# A minibinder against coenzyme PQQ synthesis D

The starting design is a 63-residue, three-helix minibinder that lies across the strands and nearby loops of coenzyme PQQ synthesis D from Thermoanaerobacter.

Target: MEYQIKKDVFIRHEKDLPGENVFIFGGSTEQMYQASKEVYEVIEGIKKGMTIEEIVTELSKVYTNSSEQEIFSGVQEVIKFLIEAGVVETK

Starting design: NNQQNGIRRLRIKALEKIIKERKKLGASPDLIKTLELTLAWWKEGSEELKKQAYEQIRKYFPQ

Predicted starting complex, target first:
Amino acid sequence: MEYQIKKDVFIRHEKDLPGENVFIFGGSTEQMYQASKEVYEVIEGIKKGMTIEEIVTELSKVYTNSSEQEIFSGVQEVIKFLIEAGVVETK
Amino acid sequence: NNQQNGIRRLRIKALEKIIKERKKLGASPDLIKTLELTLAWWKEGSEELKKQAYEQIRKYFPQ
């Protein structure tokens, strides 16, 4: 299954700010969401056309204190959130 | 439409909290202004404020 970012979505990563430093505006919901850096990394993977498995593989190289199974579950939960928020859709 | 008004009020309260906390942490002025215009739009419902908020969002929140 492939995912894409909806075209009316606007995202800002405030890199110098601690904590939840990603801000997402969804034009379809007209909602503002605050999210973590990890959510931003999943979004960037989706923008590149990566599958869930590819995203998990790349994140496993960075988050070495988590098992691949834990990272996979986390990515699935992030995608579920992004779909419910109107940020991500299936192709 | 009491459920929609309740959700709207919760969204306003959440955004107010976000703005307060991010100001305290030293968030960029363009982020704060964008959030403040969005909040004003949600509170007042004005089409002019909606237009201003969208202009800020398009400028400072890349797609």

The binder's L31, L35, W41, W42, Y54, I57 and F61 cover a largely hydrophobic surface that includes the target's F10, F23, F25 and M32. Binder D30 forms a salt bridge with target R12, and binder K50 with target E30. All structures and changes in binding described here are computed, not measured.

Every swap is in the binder, and each variant is built on and compared with the best design so far, initially the starting design.

## I18→F/K50→S/R58→V

Binder I18 touches target Q34, K50 pairs with target E30, and R58 lies against target F10. The variant is predicted to bind much more weakly. F18 adds contact with target F23 and V58 still reaches F10, but the binder moves and S50 makes no salt bridge. Losing that charge pair may contribute, though the swaps cannot be separated.

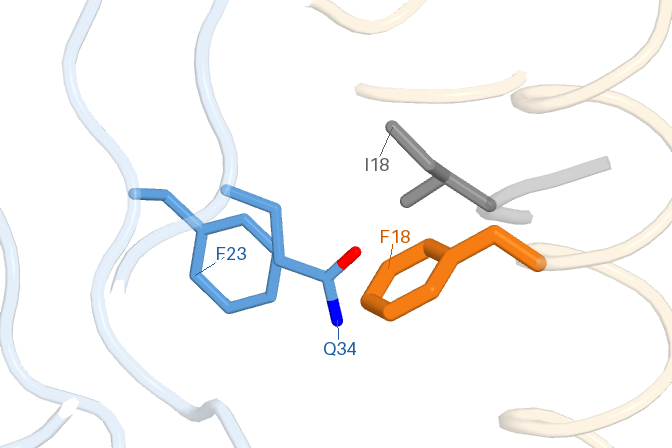
I18→F beside target F23 and Q34, with the old side chain gray, the new one orange and target residues blue. Each close-up shows one of several predicted models, with close polar atoms joined by dashes; the text counts only contacts that most of the models share.

## I18→K/D30→N/F61→R

Binder I18 meets target Q34, D30 pairs with target R12, and F61 nestles among target F10, I11, R12, F23 and M32. Predicted binding is far weaker, and the binder cannot be placed reliably. Plausibly, arginine is ill suited to a mostly nonpolar site beside another arginine, while neutral N30 gives up a salt bridge.

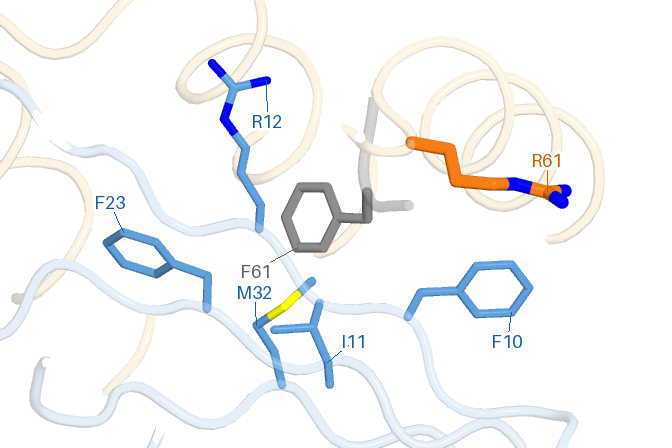
F61→R overlaid on the earlier pose, among target F10, I11, R12, F23 and M32.

## K50→L

On binder helix 3, K50 offers its positive charge to target E30. With leucine there, the design is predicted to bind much more weakly, and no dependable binding position emerges. This lone swap suggests that the salt bridge matters, since neither leucine nor the earlier serine can complement a carboxylate's charge.

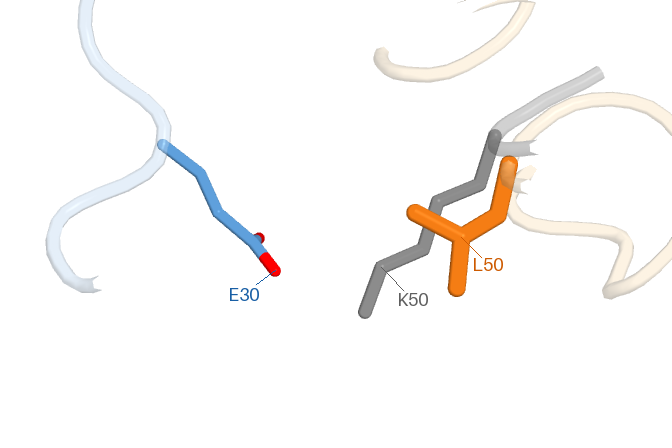
K50→L near target E30.

## Y54→R

Binder Y54 rests its ring on target F25 and hydrogen-bonds to target E30. Predicted binding is essentially unchanged, and tyrosine stays. R54 leaves F25 but forms a salt bridge with E30 and a hydrogen bond to the backbone of target G27. These polar contacts may offset the lost ring packing.

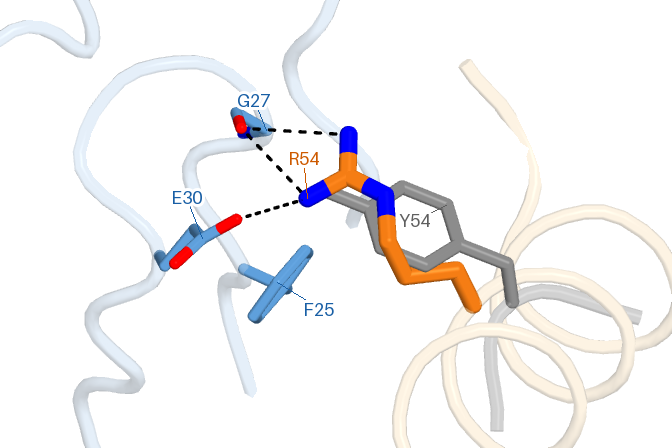
Y54→R with target F25, G27 and E30.

## I18→T/L31→V/L35→Y

Binder I18 contacts target Q34, while on helix 2, L31 sits against target R12, E14 and F23, and L35 against target M32. Together the swaps give much weaker predicted binding. T18 and Y35 gain hydrogen bonds to target Q34 and E14 respectively, but V31 reaches only R12, and binder D30 loses its salt bridge. The added bonds apparently cannot make up for a poorer fit along helix 2.

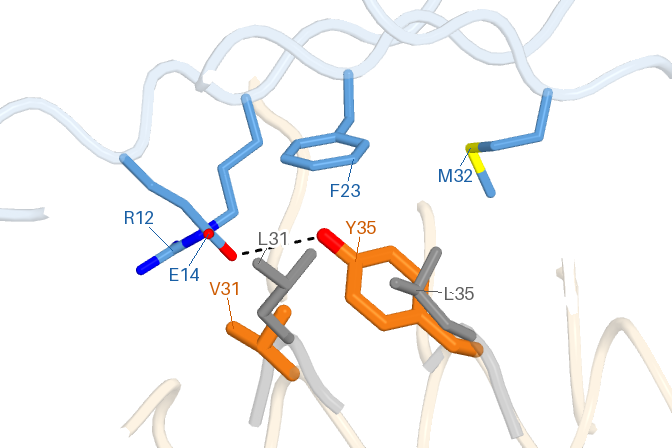
L31→V and L35→Y beside target R12, E14, F23 and M32.

## L31→Y/K50→L/F61→L

Binder L31 touches target R12, E14 and F23, K50 pairs with target E30, and F61 fills the neighboring site around target F10 and M32. The variant is predicted to bind far more weakly, with no trustworthy placement. K50→L has that effect alone, so little can be learned about the other two swaps.

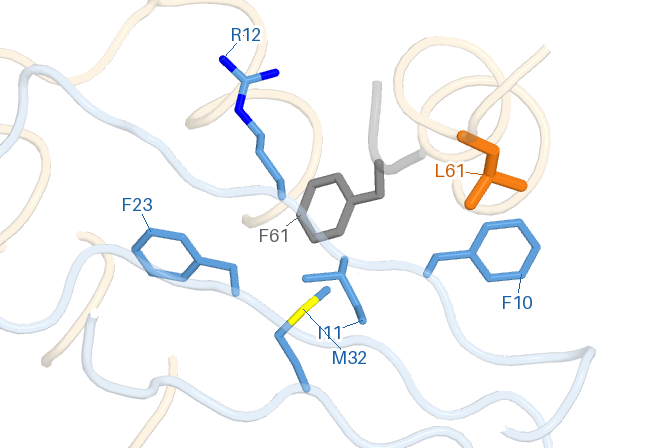
F61→L overlaid on the earlier pose, with target F10, I11, R12, F23 and M32.

## L31→K

This swap puts a charge where binder L31 meets target R12, E14 and F23. Much weaker binding is predicted, and the complex has no well-defined arrangement. Although E14 could offer a partner, lysine would also lie near positive R12 and nonpolar F23, which probably suit leucine better.

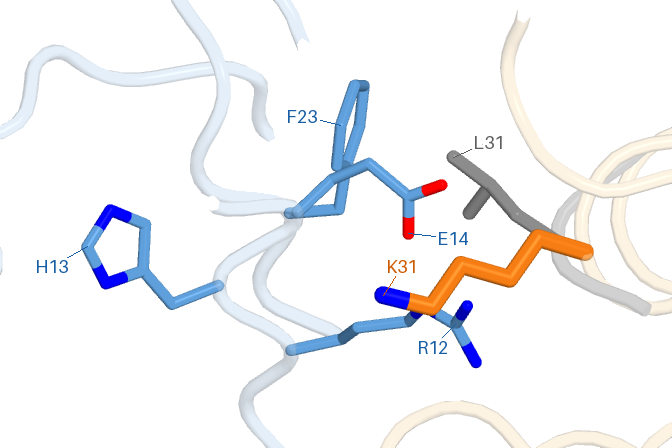
L31→K overlaid on the earlier pose, near target R12, H13, E14 and F23.

## R22→Y/L35→I/Y60→D

Binder R22 touches target F23 and hydrogen-bonds to the backbone of target P18 and E20. Binder L35 meets target M32, and Y60 bonds through its backbone to target R12. The combination is predicted to bind more weakly. The binder settles differently, with Y22 contacting target L17, N21 and F23, but I35 losing M32 and D60 only grazing R12. Either loss could outweigh tyrosine's new contacts.

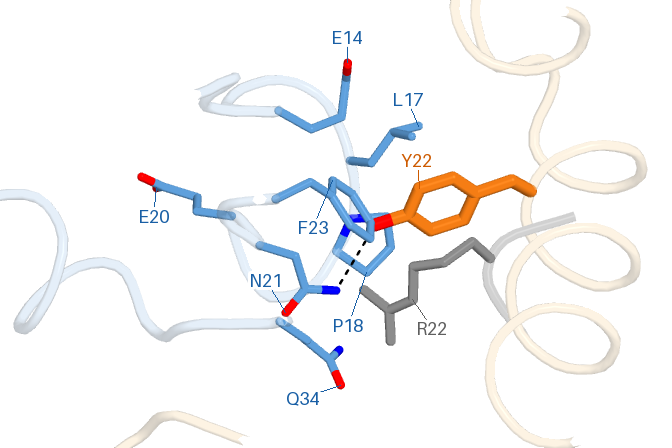
R22→Y among target L17, P18, E20, N21 and F23.

## R11→S/W41→N/W42→I

Binder R11 hydrogen-bonds to target Q31, W41 covers target F25 and E30, and W42 covers target Q31 and M32. Predicted binding drops sharply. S11 and N41 make no lasting contact, I42 just brushes Q31, and the binder moves. The smaller side chains likely cannot cover the surface that the broad tryptophan rings do, although R11's loss may also count.

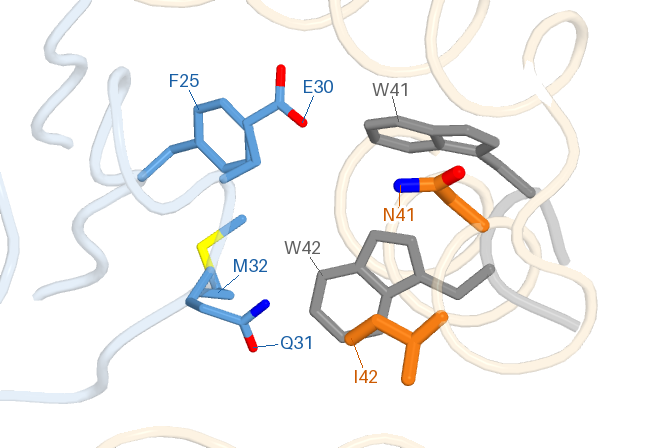
W41→N and W42→I with target F25, E30, Q31 and M32.

## I18→M/R22→G/F61→I

Binder I18 touches target Q34, R22 holds the target loop at P18 and E20, and F61 sits between target F10 and F23. This variant is predicted to bind much more weakly. M18 gains target M32, but G22 loses its hold, and I61 trades target F23 and M32 for F25. Binder P62 also loses its backbone bond to target I11. Glycine may loosen helix 1, and isoleucine may fill the ring's space poorly.

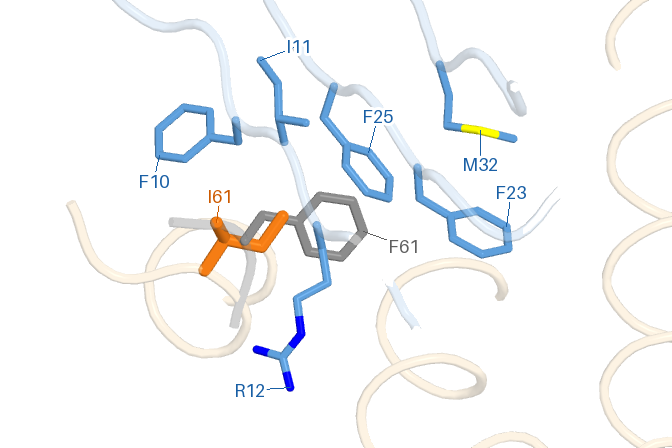
F61→I among target F10, I11, R12, F23, F25 and M32.

## L31→I

Here an isomer replaces binder L31, the leucine against target R12, E14 and F23. The prediction is weaker binding. I31 keeps R12 and E14 but misses F23, while binder D30 loses its salt bridge and S28 a hydrogen bond to E14. Shape seems to matter as well as hydrophobicity: isoleucine, like valine, branches nearer the backbone than leucine does.

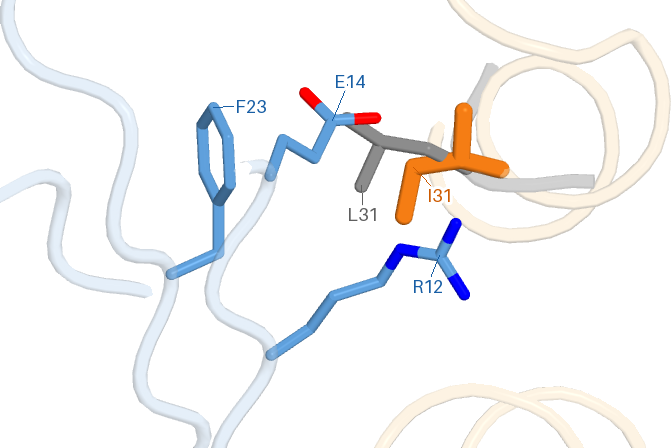
L31→I beside target R12, E14 and F23.

## Y54→F/I57→K/Q63→M

Binder Y54 contacts target F25 and E30, I57 lies on target F10 and F25, and Q63 touches F10 and hydrogen-bonds to the backbone of target K7. Binding is predicted to be far weaker, and the binder's position is uncertain. A lysine between two aromatic rings is a plausible cause, but the other swaps each remove a hydrogen-bonding group too.

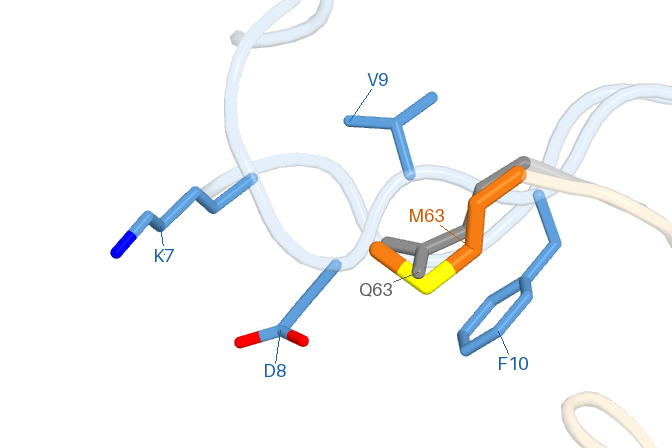
Q63→M near target K7, D8, V9 and F10.

## G6→K

Binder G6 lies in the N-terminal loop and has no persistent contact with the target. The variant is predicted to bind more tightly and becomes the best design so far. K6 makes no lasting contact either, so the contacts do not explain the gain. Replacing glycine might restrict a flexible loop.

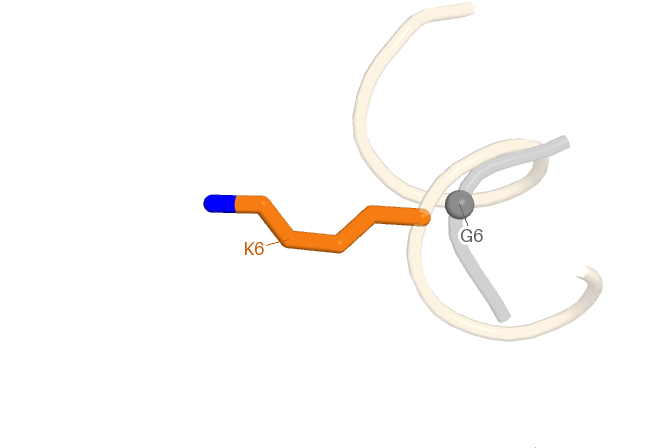
G6→K, with no target residue near enough to draw.

## Q3→F/R9→P/I57→L

Binder Q3, in the N-terminal loop, and R9, in a short strand, have no stable target partners, while I57 touches target F10 and F25. Tighter binding is predicted, and all three swaps join K6 in the best design so far.

The binder repositions, and F3 enters a site between the target's helices, lined by E38, L59, Y63, I71, G74 and V75. P9 lies against target Y33, and L57 keeps both aromatic partners. Binder N1 now hydrogen-bonds to the target backbone, and K6 pairs with target E20, although binder Y54 loses its bond to target E30. The N-terminal segment appears to provide a second anchor, but no swap can take sole credit.

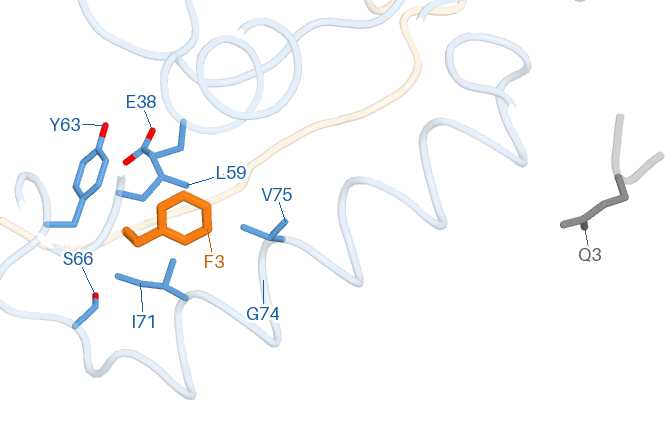
Q3→F with the old binder overlaid on the new pose, among target E38, L59, Y63, S66, I71, G74 and V75.

## F3→L/L31→N/Y60→F

Binder F3 occupies the site between the target's helices, L31 touches target R12, E14 and F23, and Y60 makes a backbone bond to R12. The variant is predicted to bind more weakly. L3 no longer reaches target L59, G74 or V75, and N31 hydrogen-bonds to R12 and E14 but leaves F23. F60 keeps the backbone bond. Reduced nonpolar packing at binder positions 3 and 31 is the likely cost.

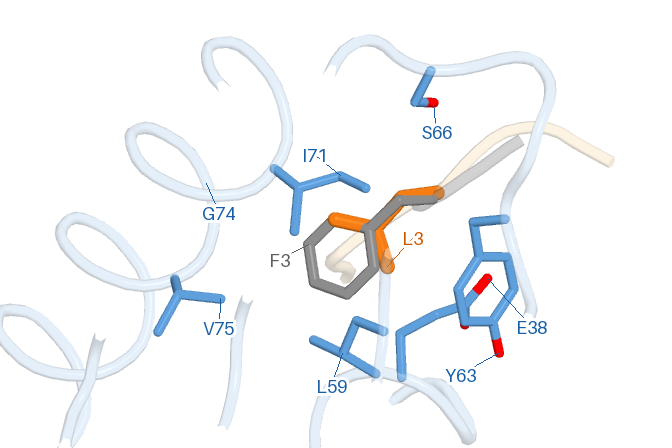
F3→L among target E38, L59, Y63, S66, I71, G74 and V75.

## N2→W/L31→Q/T38→L

Binder N2 skims target E38, Y63, N65 and S66, L31 meets target R12, E14 and F23, and T38 touches target M32. Predicted binding falls steeply. The binder rearranges as W2 takes over much of F3's site, and binder N1 loses its backbone bonds. L38 adds target F25, but Q31 makes no sustained contact. The displaced N-terminus and the loss of leucine 31 may both contribute.

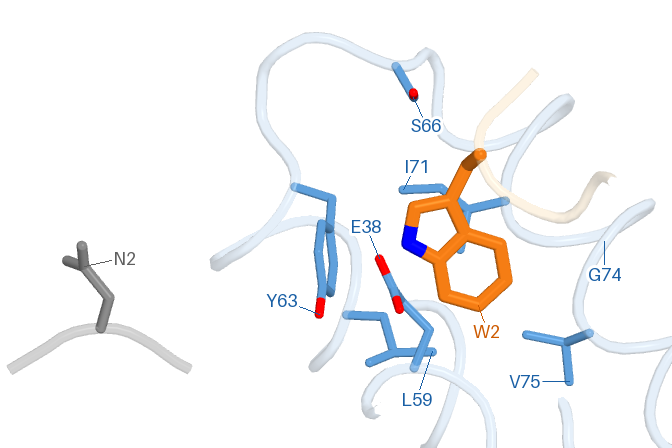
N2→W with the old binder overlaid on the new pose, near target E38, L59, Y63, I71 and G74.

## R8→K/R22→A/L31→D

Binder R8 hydrogen-bonds to target Q34 through both backbone and side chain, R22 now leans on target L17, and L31 touches target R12, E14 and F23. The result is much weaker predicted binding, without a reliable model of the complex. Aspartate beside E14 and F23 is a reasonable suspect, given the other swaps at position 31, though it is not tested alone.

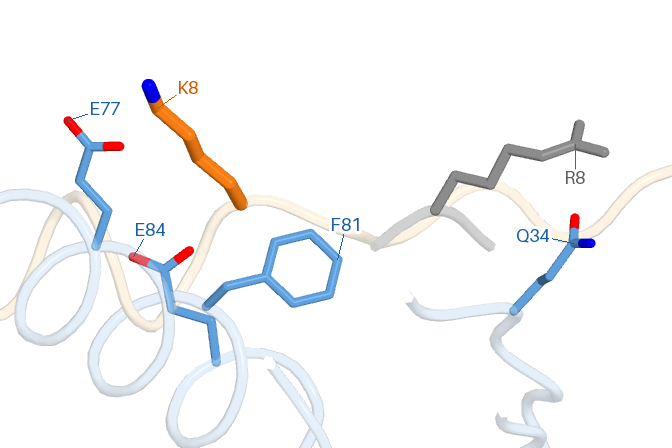
R8→K overlaid on the earlier pose, with target Q34, E77, F81 and E84.

## L35→V

Binder L35 now contacts both target F23 and M32. With valine, the design is predicted to bind much more weakly. V35 loses F23 and hardly reaches M32, and the distant binder N1 loses its backbone bonds. Isoleucine also lost M32 earlier, so leucine's shape seems suited to spanning this gap. Bulk alone is probably not enough, since the variant with tyrosine reached both residues yet fared poorly.

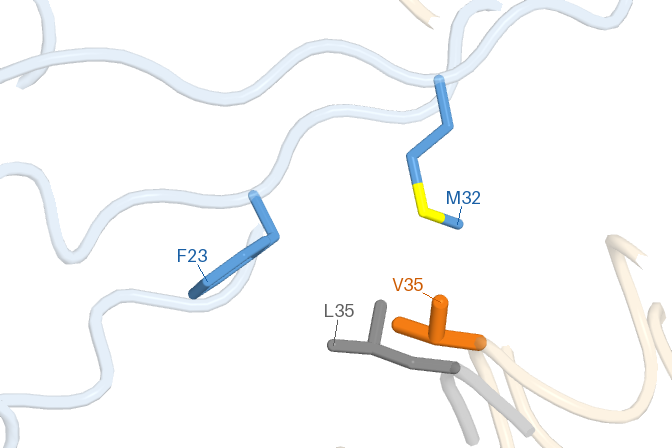
L35→V beside target F23 and M32.

## Y54→M

Binder Y54 now rests on target F10 and F25. The swap is predicted to weaken binding. M54 keeps both partners, and the only contact lost is between binder Q63 and target I5, so the cause is unclear. Methionine may offer neither tyrosine's flat ring nor the compensating salt bridge that arginine made in the earlier pose.

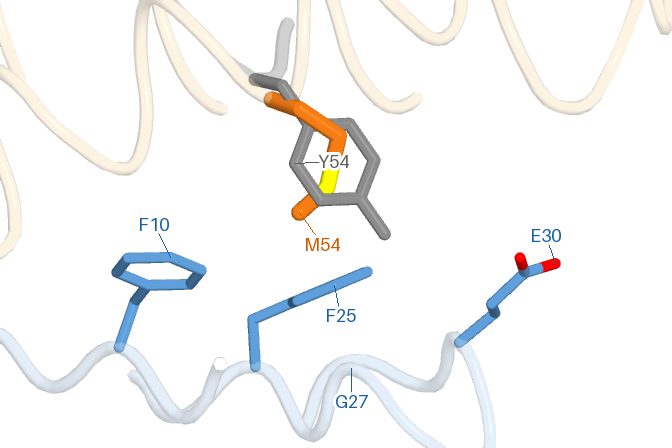
Y54→M with target F10, F25, G27 and E30.

## The final design

The best design overall carries Q3→F/G6→K/R9→P/I57→L. It is predicted to bind much more tightly than the starting design, with a confidently modelled interface.

Final design: NNFQNKIRPLRIKALEKIIKERKKLGASPDLIKTLELTLAWWKEGSEELKKQAYEQLRKYFPQ

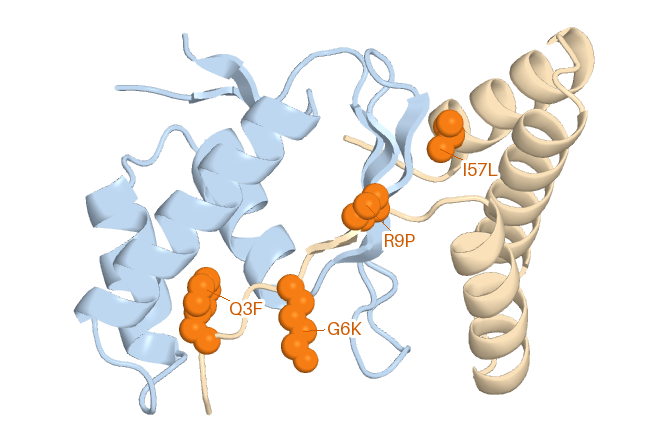
The final complex, with the target pale blue, the binder pale orange and the side chains that differ from the start shown as orange spheres.

## What this target wants from a binder

The predictions favor a binder that covers two regions. On the target's strands, around F10, F23, F25 and M32, they favor leucine at binder positions 31 and 35 and tyrosine at 54, with a positive K50 facing target E30. Single swaps support these choices, though arginine at 54 does about as well in the earlier pose. Combined swaps give less direct support for large aromatics at binder 41, 42 and 61, a nonpolar side chain at 57, and D30 opposite target R12.

In the second region, the favored design puts binder F3 between the target's helices and runs a short strand along target Y33 and Q34, with I7 and P9 packing against the target. Lysine is preferred to glycine at binder 6, for reasons that remain uncertain.

The predictions argue against charged or polar residues at binder 31, valine or isoleucine in place of leucine 31 or 35, removing the charge at 50, and shrinking the aromatic anchors. New hydrogen bonds do not rescue the variants that give up close nonpolar packing along helix 2.